# Side-chain replacements in a nanobody against an IS110 transposase

Our target is an IS110 family transposase from Rhodococcus, possibly a single domain of it: MVENVWVGIDIGRHAHHAAAVDDSGAVLWSRRIRNDQAEIERLLERVADVESVVWAIDMTAPESSLLRGVLHSHHQQVRYVPGRAVHSMTGAFAGEGKTDARDAVVIAQTARLRSDLARVSIPDDVAIALEGL

Our starting binder is this 118-residue nanobody: QVQLQESGGGLVQPGGSLRLSCAASGSTSIIGPMGWYRQVPGKERELVATIRNSGSTEFADSARGRFTISRGNAKNTVYLQMNNLKPEDTAVYYCWSRPAGNRYVGTWGQGTQVTVSS

Predicted complex (target, then binder):
Amino acid sequence: MVENVWVGIDIGRHAHHAAAVDDSGAVLWSRRIRNDQAEIERLLERVADVESVVWAIDMTAPESSLLRGVLHSHHQQVRYVPGRAVHSMTGAFAGEGKTDARDAVVIAQTARLRSDLARVSIPDDVAIALEGL
Amino acid sequence: QVQLQESGGGLVQPGGSLRLSCAASGSTSIIGPMGWYRQVPGKERELVATIRNSGSTEFADSARGRFTISRGNAKNTVYLQMNNLKPEDTAVYYCWSRPAGNRYVGTWGQGTQVTVSS
Repeated sequence: MVENVWVGIDIGRHAHHAAAVDDSGAVLWSRRIRNDQAEIERLLERVADVESVVWAIDMTAPESSLLRGVLHSHHQQVRYVPGRAVHSMTGAFAGEGKTDARDAVVIAQTARLRSDLARVSIPDDVAIALEGL
Repeated sequence: QVQLQESGGGLVQPGGSLRLSCAASGSTSIIGPMGWYRQVPGKERELVATIRNSGSTEFADSARGRFTISRGNAKNTVYLQMNNLKPEDTAVYYCWSRPAGNRYVGTWGQGTQVTVSS
């Protein structure tokens, strides 16, 4: 049984890429999903029996609103990983070049290793401010 | 919010059987484990059985071999089949659930009385 999992999500307009890591930083799985509720709920099923999951997203702009809403309705813990934090970690974990899959892993690893990341919730004053732009 | 409603409790003779049901209602489906606890007045609530989203199960020693737990196809209903009931099984039985990946947010039903007595 996996006790703790971090799921990093590289946000896209029509699709996202999600990657999960465990306490040791080992990648458990990686997958691309469409930006729709059924696909997001399938991600939840992949971690249904994990004791504690933290979701990490790289933006709170409108592209992430469905994801954030579905995760909130399922009582999930969500953190924001700012772009500079992802950039700083890329050389340590993701290797050469950028891909959505590698970015998702870096986002997950950043959330696992950093305790200072902002929470994302509903209502989300930070997300609302960013979305209203 | 998820709300849990138990049913199927009642009075039964030793050696008898009961089937408890728990239905979850609310705005979202349950994606996460569900189960049953019981409480005798004056004692702490104790685990009876759980079933995970994967279908794997866990039982307290007192229930193993006599009780079975199952989950409805939509996964919003959980059942406890209790066979060969004994007076020490007398308690209030509570349905319990939590969301996927968040052990800090659990929900309890209001409980159903099971009484095993001649």

The site on the target includes Glu41, Leu44, Glu45 and His74 in helices, Ala48, Asp49, Val50, Glu51, His75 and Gln76 in loops, and Ser52, Val53 and Gln77 in strands. The nanobody meets it with all three binding loops, CDR1, CDR2 and CDR3. Numbering is sequential along each chain and follows no antibody scheme.

Every structure and binding outcome here is computed, and nothing has been measured. We compare each candidate with the template, meaning the best design so far.

## Arg98Tyr

Applied to this binder, Arg98Tyr is predicted to be highly detrimental to binding. In the template, this CDR3 arginine forms a salt bridge with target Glu51 and a hydrogen bond to the backbone of target Val50. With tyrosine, no reliable pose emerges. The likely reason is that a neutral ring cannot supply the charge that pairs with the glutamate.

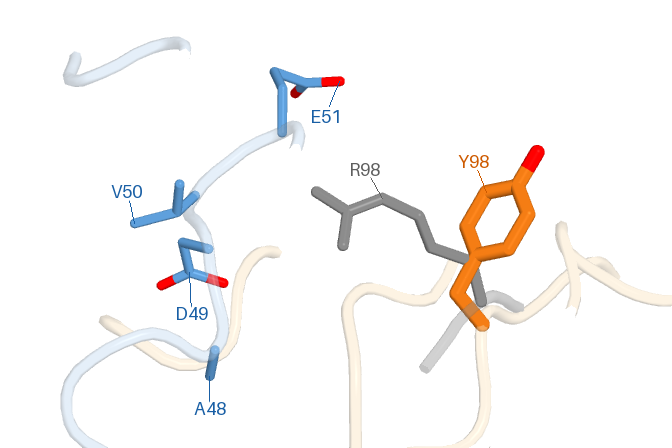
Arg98Tyr is laid onto the template's pose near target Val50 and Glu51, with the old side chain gray, the new one orange and target residues blue. Only one of the repeated predictions is pictured each time, with dashes for its possible hydrogen bonds; a bond that most other predictions lack is treated as absent in the text.

## Pro33Arg

We evaluate Pro33Arg for its effect on binding, and the computed call is neutral. The CDR1 proline only grazes target Ala48 and Asp49, whereas arginine makes a salt bridge with target Glu51. But the pose shifts. Binder Ile30 takes over from Ile31 against target Leu44 and Glu45, binder Ser29 meets target His74, and binder Arg98 loses its hydrogen bond to target Val50. Gains and losses may simply cancel, and the template stays.

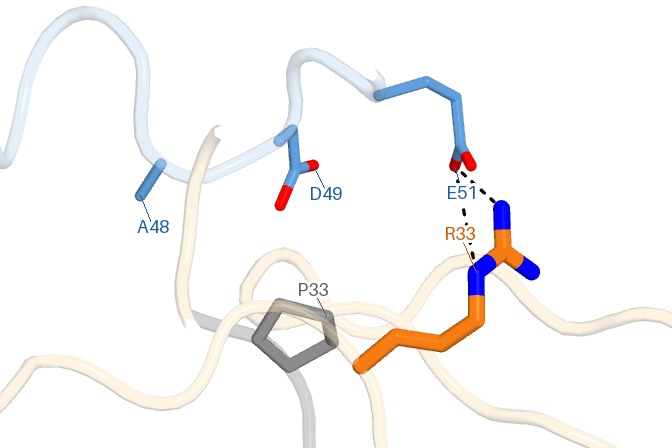
Pro33Arg is shown with target Ala48, Asp49 and Glu51.

## Asn53Ser+Arg98Asn

For Asn53Ser+Arg98Asn, predicted affinity goes sharply down. In the template, CDR2 Asn53 rests on target Ala48 and hydrogen-bonds through its backbone to target Asp49, while Arg98 holds target Glu51. The candidate has no convincing placement. Losing the arginine's charge could be enough, though we cannot separate the two replacements.

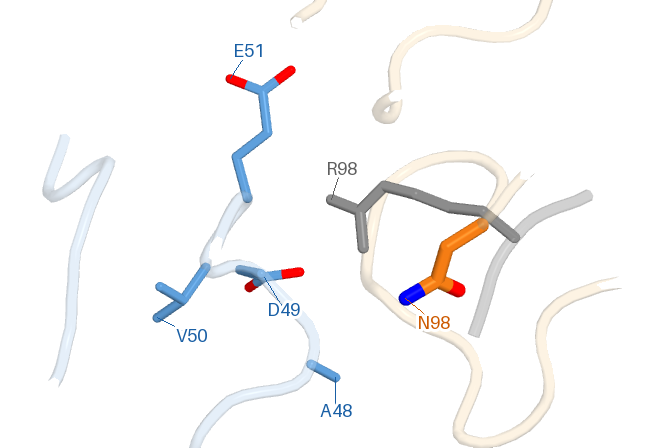
Arg98Asn is shown with target Ala48, Asp49, Val50 and Glu51.

## Asn53Phe+Ala100Phe

In this binder, Asn53Phe+Ala100Phe is predicted to be very harmful to binding. Both original residues lie against target Ala48, and CDR3 Ala100 also makes a backbone hydrogen bond to target Gln76. With two bulky rings in their place, the pose becomes uncertain. Crowding is plausible, but either ring could be responsible.

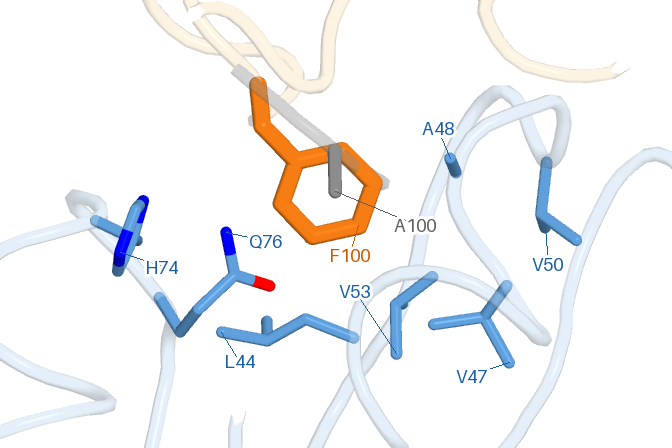
Ala100Phe is shown among target Leu44, Val47, Ala48, His74 and Gln76.

## Pro99Thr+Ala100Gln

When we assess Pro99Thr+Ala100Gln, the computed call is strongly unfavorable. The template sets Pro99 against target His75 and Ala100 against target Ala48, but this candidate finds no dependable pose. Removing proline may loosen CDR3, or glutamine may be too large for the alanine's space.

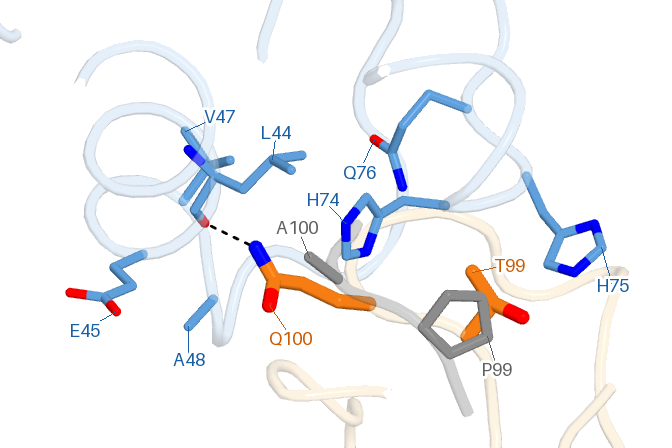
Pro99Thr+Ala100Gln is shown near target Leu44, Ala48, His75 and Gln76.

## Asn102Gly+Tyr104His

With Asn102Gly+Tyr104His, predicted affinity is about flat. In CDR3, Asn102 hydrogen-bonds to the backbone of target His75, while glycine merely brushes target Val50, Glu51 and Ser52. Tyr104 has no consistent contact, but histidine settles against target His75, which binder Pro99 leaves. Binder Ile30 again replaces Ile31 on target Leu44 and Glu45, and also meets Glu41. The asparagine's bond therefore seems dispensable in this combination. We keep the template.

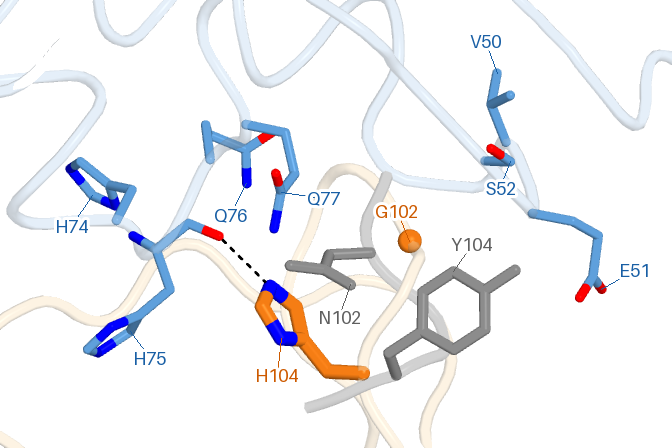
Asn102Gly+Tyr104His is shown with target Val50, Glu51, Ser52 and His75.

## Asn102Glu

Applied alone, Asn102Glu is predicted to be severely detrimental to binding. The asparagine's hydrogen bond to target His75 gives way to a complex with no trustworthy pose. Since the previous candidate manages without that bond, I suspect what glutamate adds: a longer, negatively charged side chain near target Glu51.

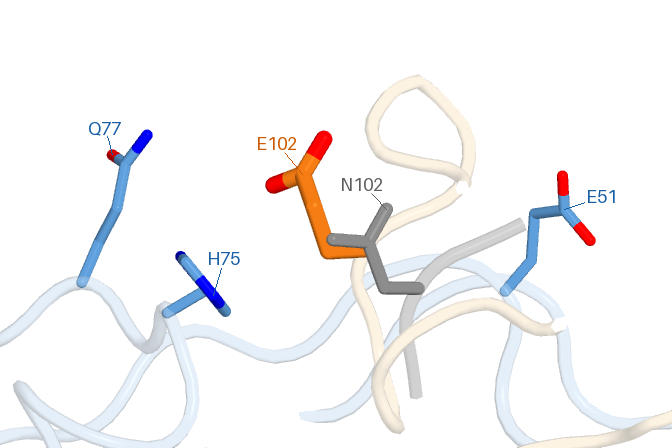
Asn102Glu is shown with target Glu51, His75 and Gln77.

## Arg98Met+Gly101Arg

We test Arg98Met+Gly101Arg, and the computed verdict is strongly unfavorable. Methionine cannot make Arg98's salt bridge with target Glu51. CDR3 Gly101 pairs backbone to backbone with target Val53, a close approach that may leave no room for arginine. No reliable pose results, so moving the positive charge along the loop offers no rescue here.

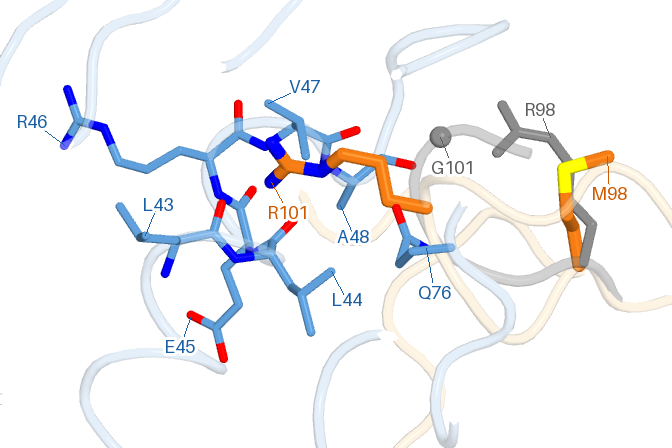
Arg98Met+Gly101Arg is laid onto the template's pose, with target Leu44, Val47, Ala48 and Gln76 among the residues drawn.

## Pro33Arg+Asn53Arg

For Pro33Arg+Asn53Arg, predicted affinity goes up. Arg33 again bridges to target Glu51, with the same rearrangement of CDR1 and the same loss of binder Arg98's bond to target Val50. Arg53 keeps the asparagine's contacts with target Ala48 and Asp49, and also reaches target Glu45, lying against it and forming a salt bridge.

Because Pro33Arg alone is neutral, the gain points to Arg53, at least alongside Arg33. Its length and charge appear to recruit another acidic residue. This candidate becomes the template.

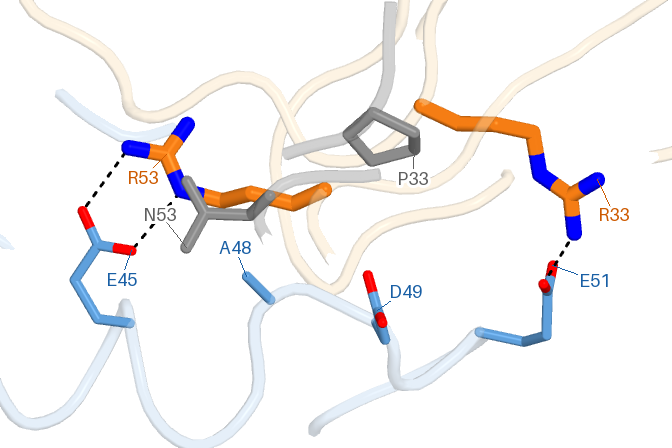
Pro33Arg+Asn53Arg is shown with target Glu45, Ala48, Asp49 and Glu51.

## Gly32Asp

On this template, Gly32Asp is predicted to damage binding badly. The CDR1 glycine only skims target Ala48 and Asp49, yet with aspartate the binder has no credible placement. The new carboxylate may be repelled by Asp49, or the loop may need glycine's small size and flexibility.

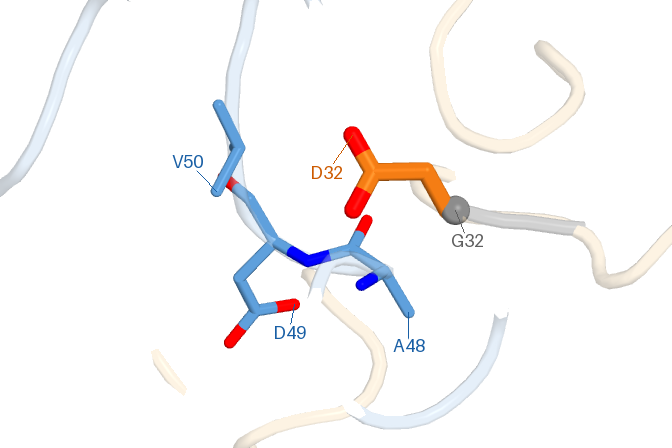
Gly32Asp is laid onto the template's pose beside target Ala48, Asp49 and Val50.

## Ile30Met

We evaluate Ile30Met, and the computed call is favorable. Both side chains lie against target Glu41, Leu44 and Glu45, and both residues make a backbone hydrogen bond to target His74. The packing of position 30 and binder Ser29 on His74 is lost, as is that of binder Arg53 on target Ala48. These contacts do not explain the gain, though flexible, unbranched methionine may fit the helix surface better. We carry Met30 into the template.

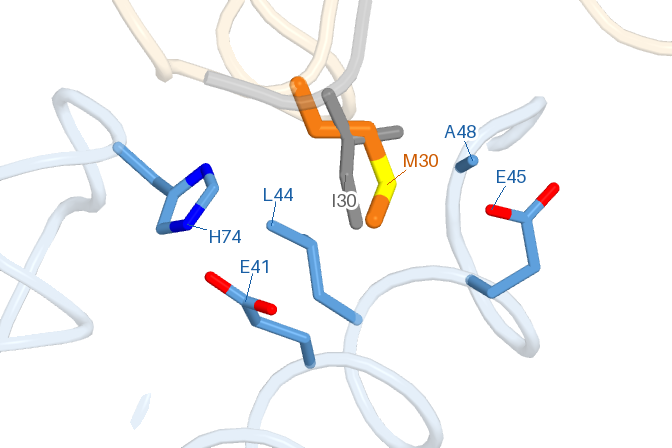
Ile30Met is shown with target Glu41, Leu44, Glu45 and His74.

## Arg98Tyr on the Met30 template

With Arg98Tyr in this background, predicted affinity falls steeply. Here Arg98's contribution is its salt bridge to target Glu51, and tyrosine once more leaves the pose unresolved. Binder Arg33 pairs with the same glutamate in the template, but apparently cannot stand in for Arg98.

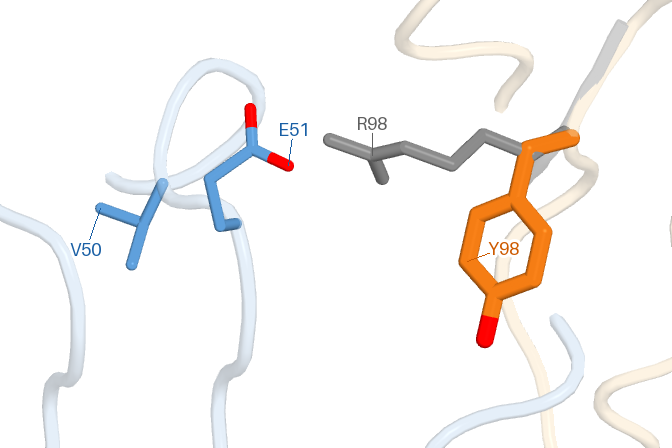
Arg98Tyr is laid onto the template's pose beside target Val50 and Glu51.

## Met30Gly+Asn102Thr

Applied together, Met30Gly+Asn102Thr are predicted to be highly detrimental to binding. Glycine gives up methionine's packing and backbone bond, hardly reaching target Leu44 and His74. Threonine loses Asn102's hydrogen bond to target His75 and its contact with target Gln77. The pose shifts, and binder Tyr104 also leaves Gln77. New contacts, including binder Ala100 on target Val47, do not compensate. Stripping the side chain from position 30 is a plausible cause, but threonine may share the blame.

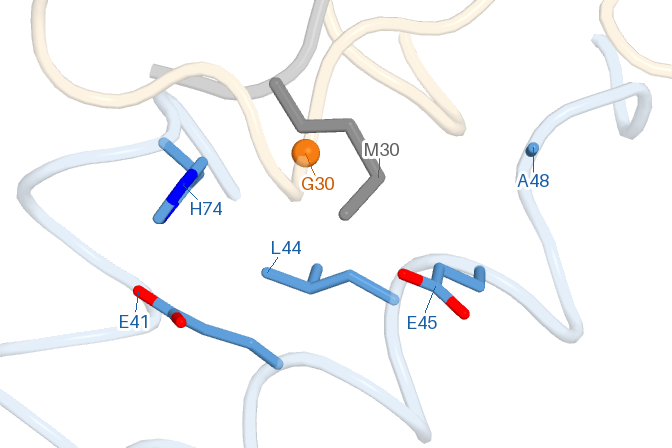
Met30Gly is shown with target Glu41, Leu44, Glu45 and His74.

## Gly106Gln

We examine Gly106Gln for its effect on binding, and the computed call is favorable. Neither residue at this CDR3 position touches the target consistently, so contacts give no explanation. Glutamine might restrict the loop's flexibility, but that is conjecture. Gln106 joins the template.

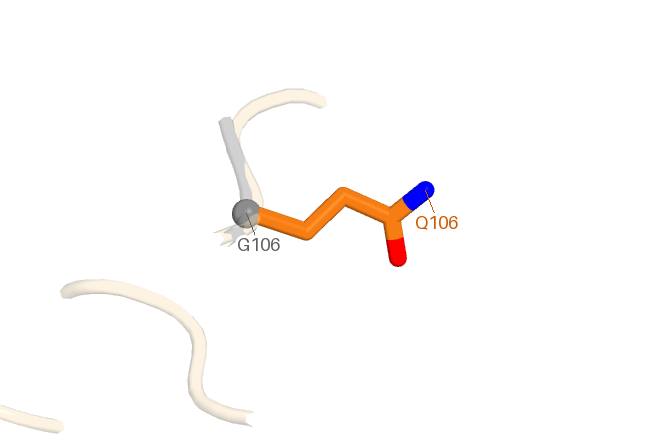
Gly106Gln is shown with the earlier binder laid onto the candidate's pose and no target residue close enough to draw.

## Arg53Ser

For Arg53Ser, predicted affinity drops sharply. Serine keeps the backbone hydrogen bond to target Asp49 and adds another bond to it, but loses the packing and salt bridge with target Glu45. Elsewhere, binder Gly101 gains a backbone bond with target Val50, and binder Arg103 bonds to target Asn4 while losing its packing on target Glu51. Extra hydrogen bonds seem a poor exchange for the arginine's hold on Glu45, so Arg53 stays.

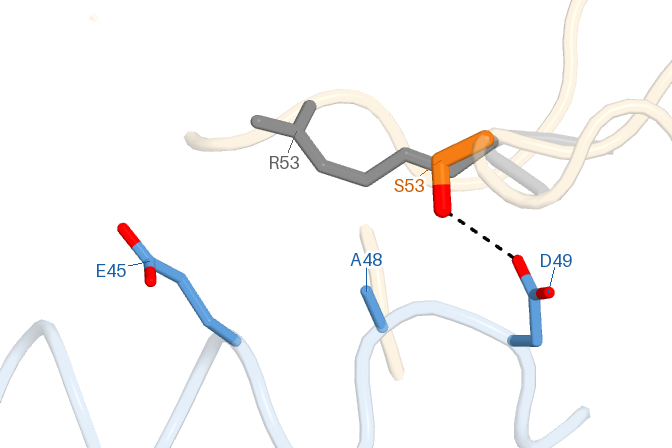
Arg53Ser is shown with target Glu45, Ala48 and Asp49.

## The resulting design

The best design carries Ile30Met+Pro33Arg+Asn53Arg+Gly106Gln. It has a confidently modelled interface and is predicted to bind far better than the start.

Here is its sequence: QVQLQESGGGLVQPGGSLRLSCAASGSTSMIGRMGWYRQVPGKERELVATIRRSGSTEFADSARGRFTISRGNAKNTVYLQMNNLKPEDTAVYYCWSRPAGNRYVQTWGQGTQVTVSS

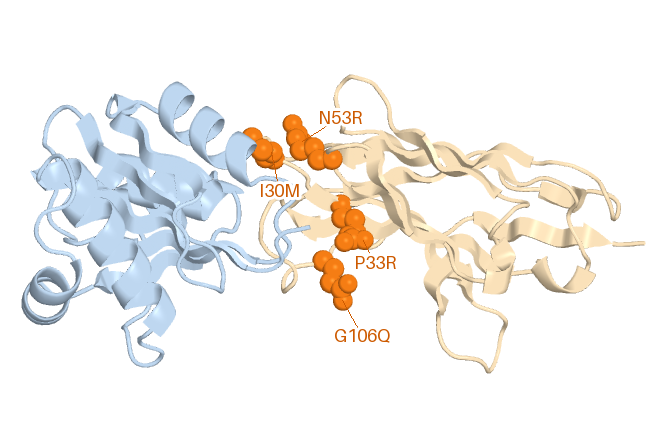
The final complex is shown with the target pale blue, the binder pale orange and the side chains that differ from the start as orange spheres.

## What this target wants from a binder

The predictions favor positive charge placed where it reaches the target's carboxylates. Binder Arg98 pairs with target Glu51, and binder Arg53 with target Glu45, and replacing either alone is very costly. Binder Arg33 and Arg52 also bridge to Glu51, although adding Arg33 alone brings no gain. CDR2 positions 52 to 54 hydrogen-bond to target Asp49.

They also favor a hydrophobic side chain at binder position 30, against target Leu44 and Glu45, with methionine preferred to isoleucine. In CDR3, binder Ala100, Gly101 and Arg103 make backbone bonds to target Gln76, Val53 and Glu51, respectively, while binder Pro99 and Asn102 engage target His75. Keeping positions 100 and 101 small looks prudent, though that evidence comes only from paired replacements. Glutamine is favored over glycine at binder position 106, for reasons the contacts leave open.

Finally, the predictions argue against acidic side chains at binder positions 32 and 102, and against giving up the salt bridges at 53 and 98, even when new hydrogen bonds appear in exchange.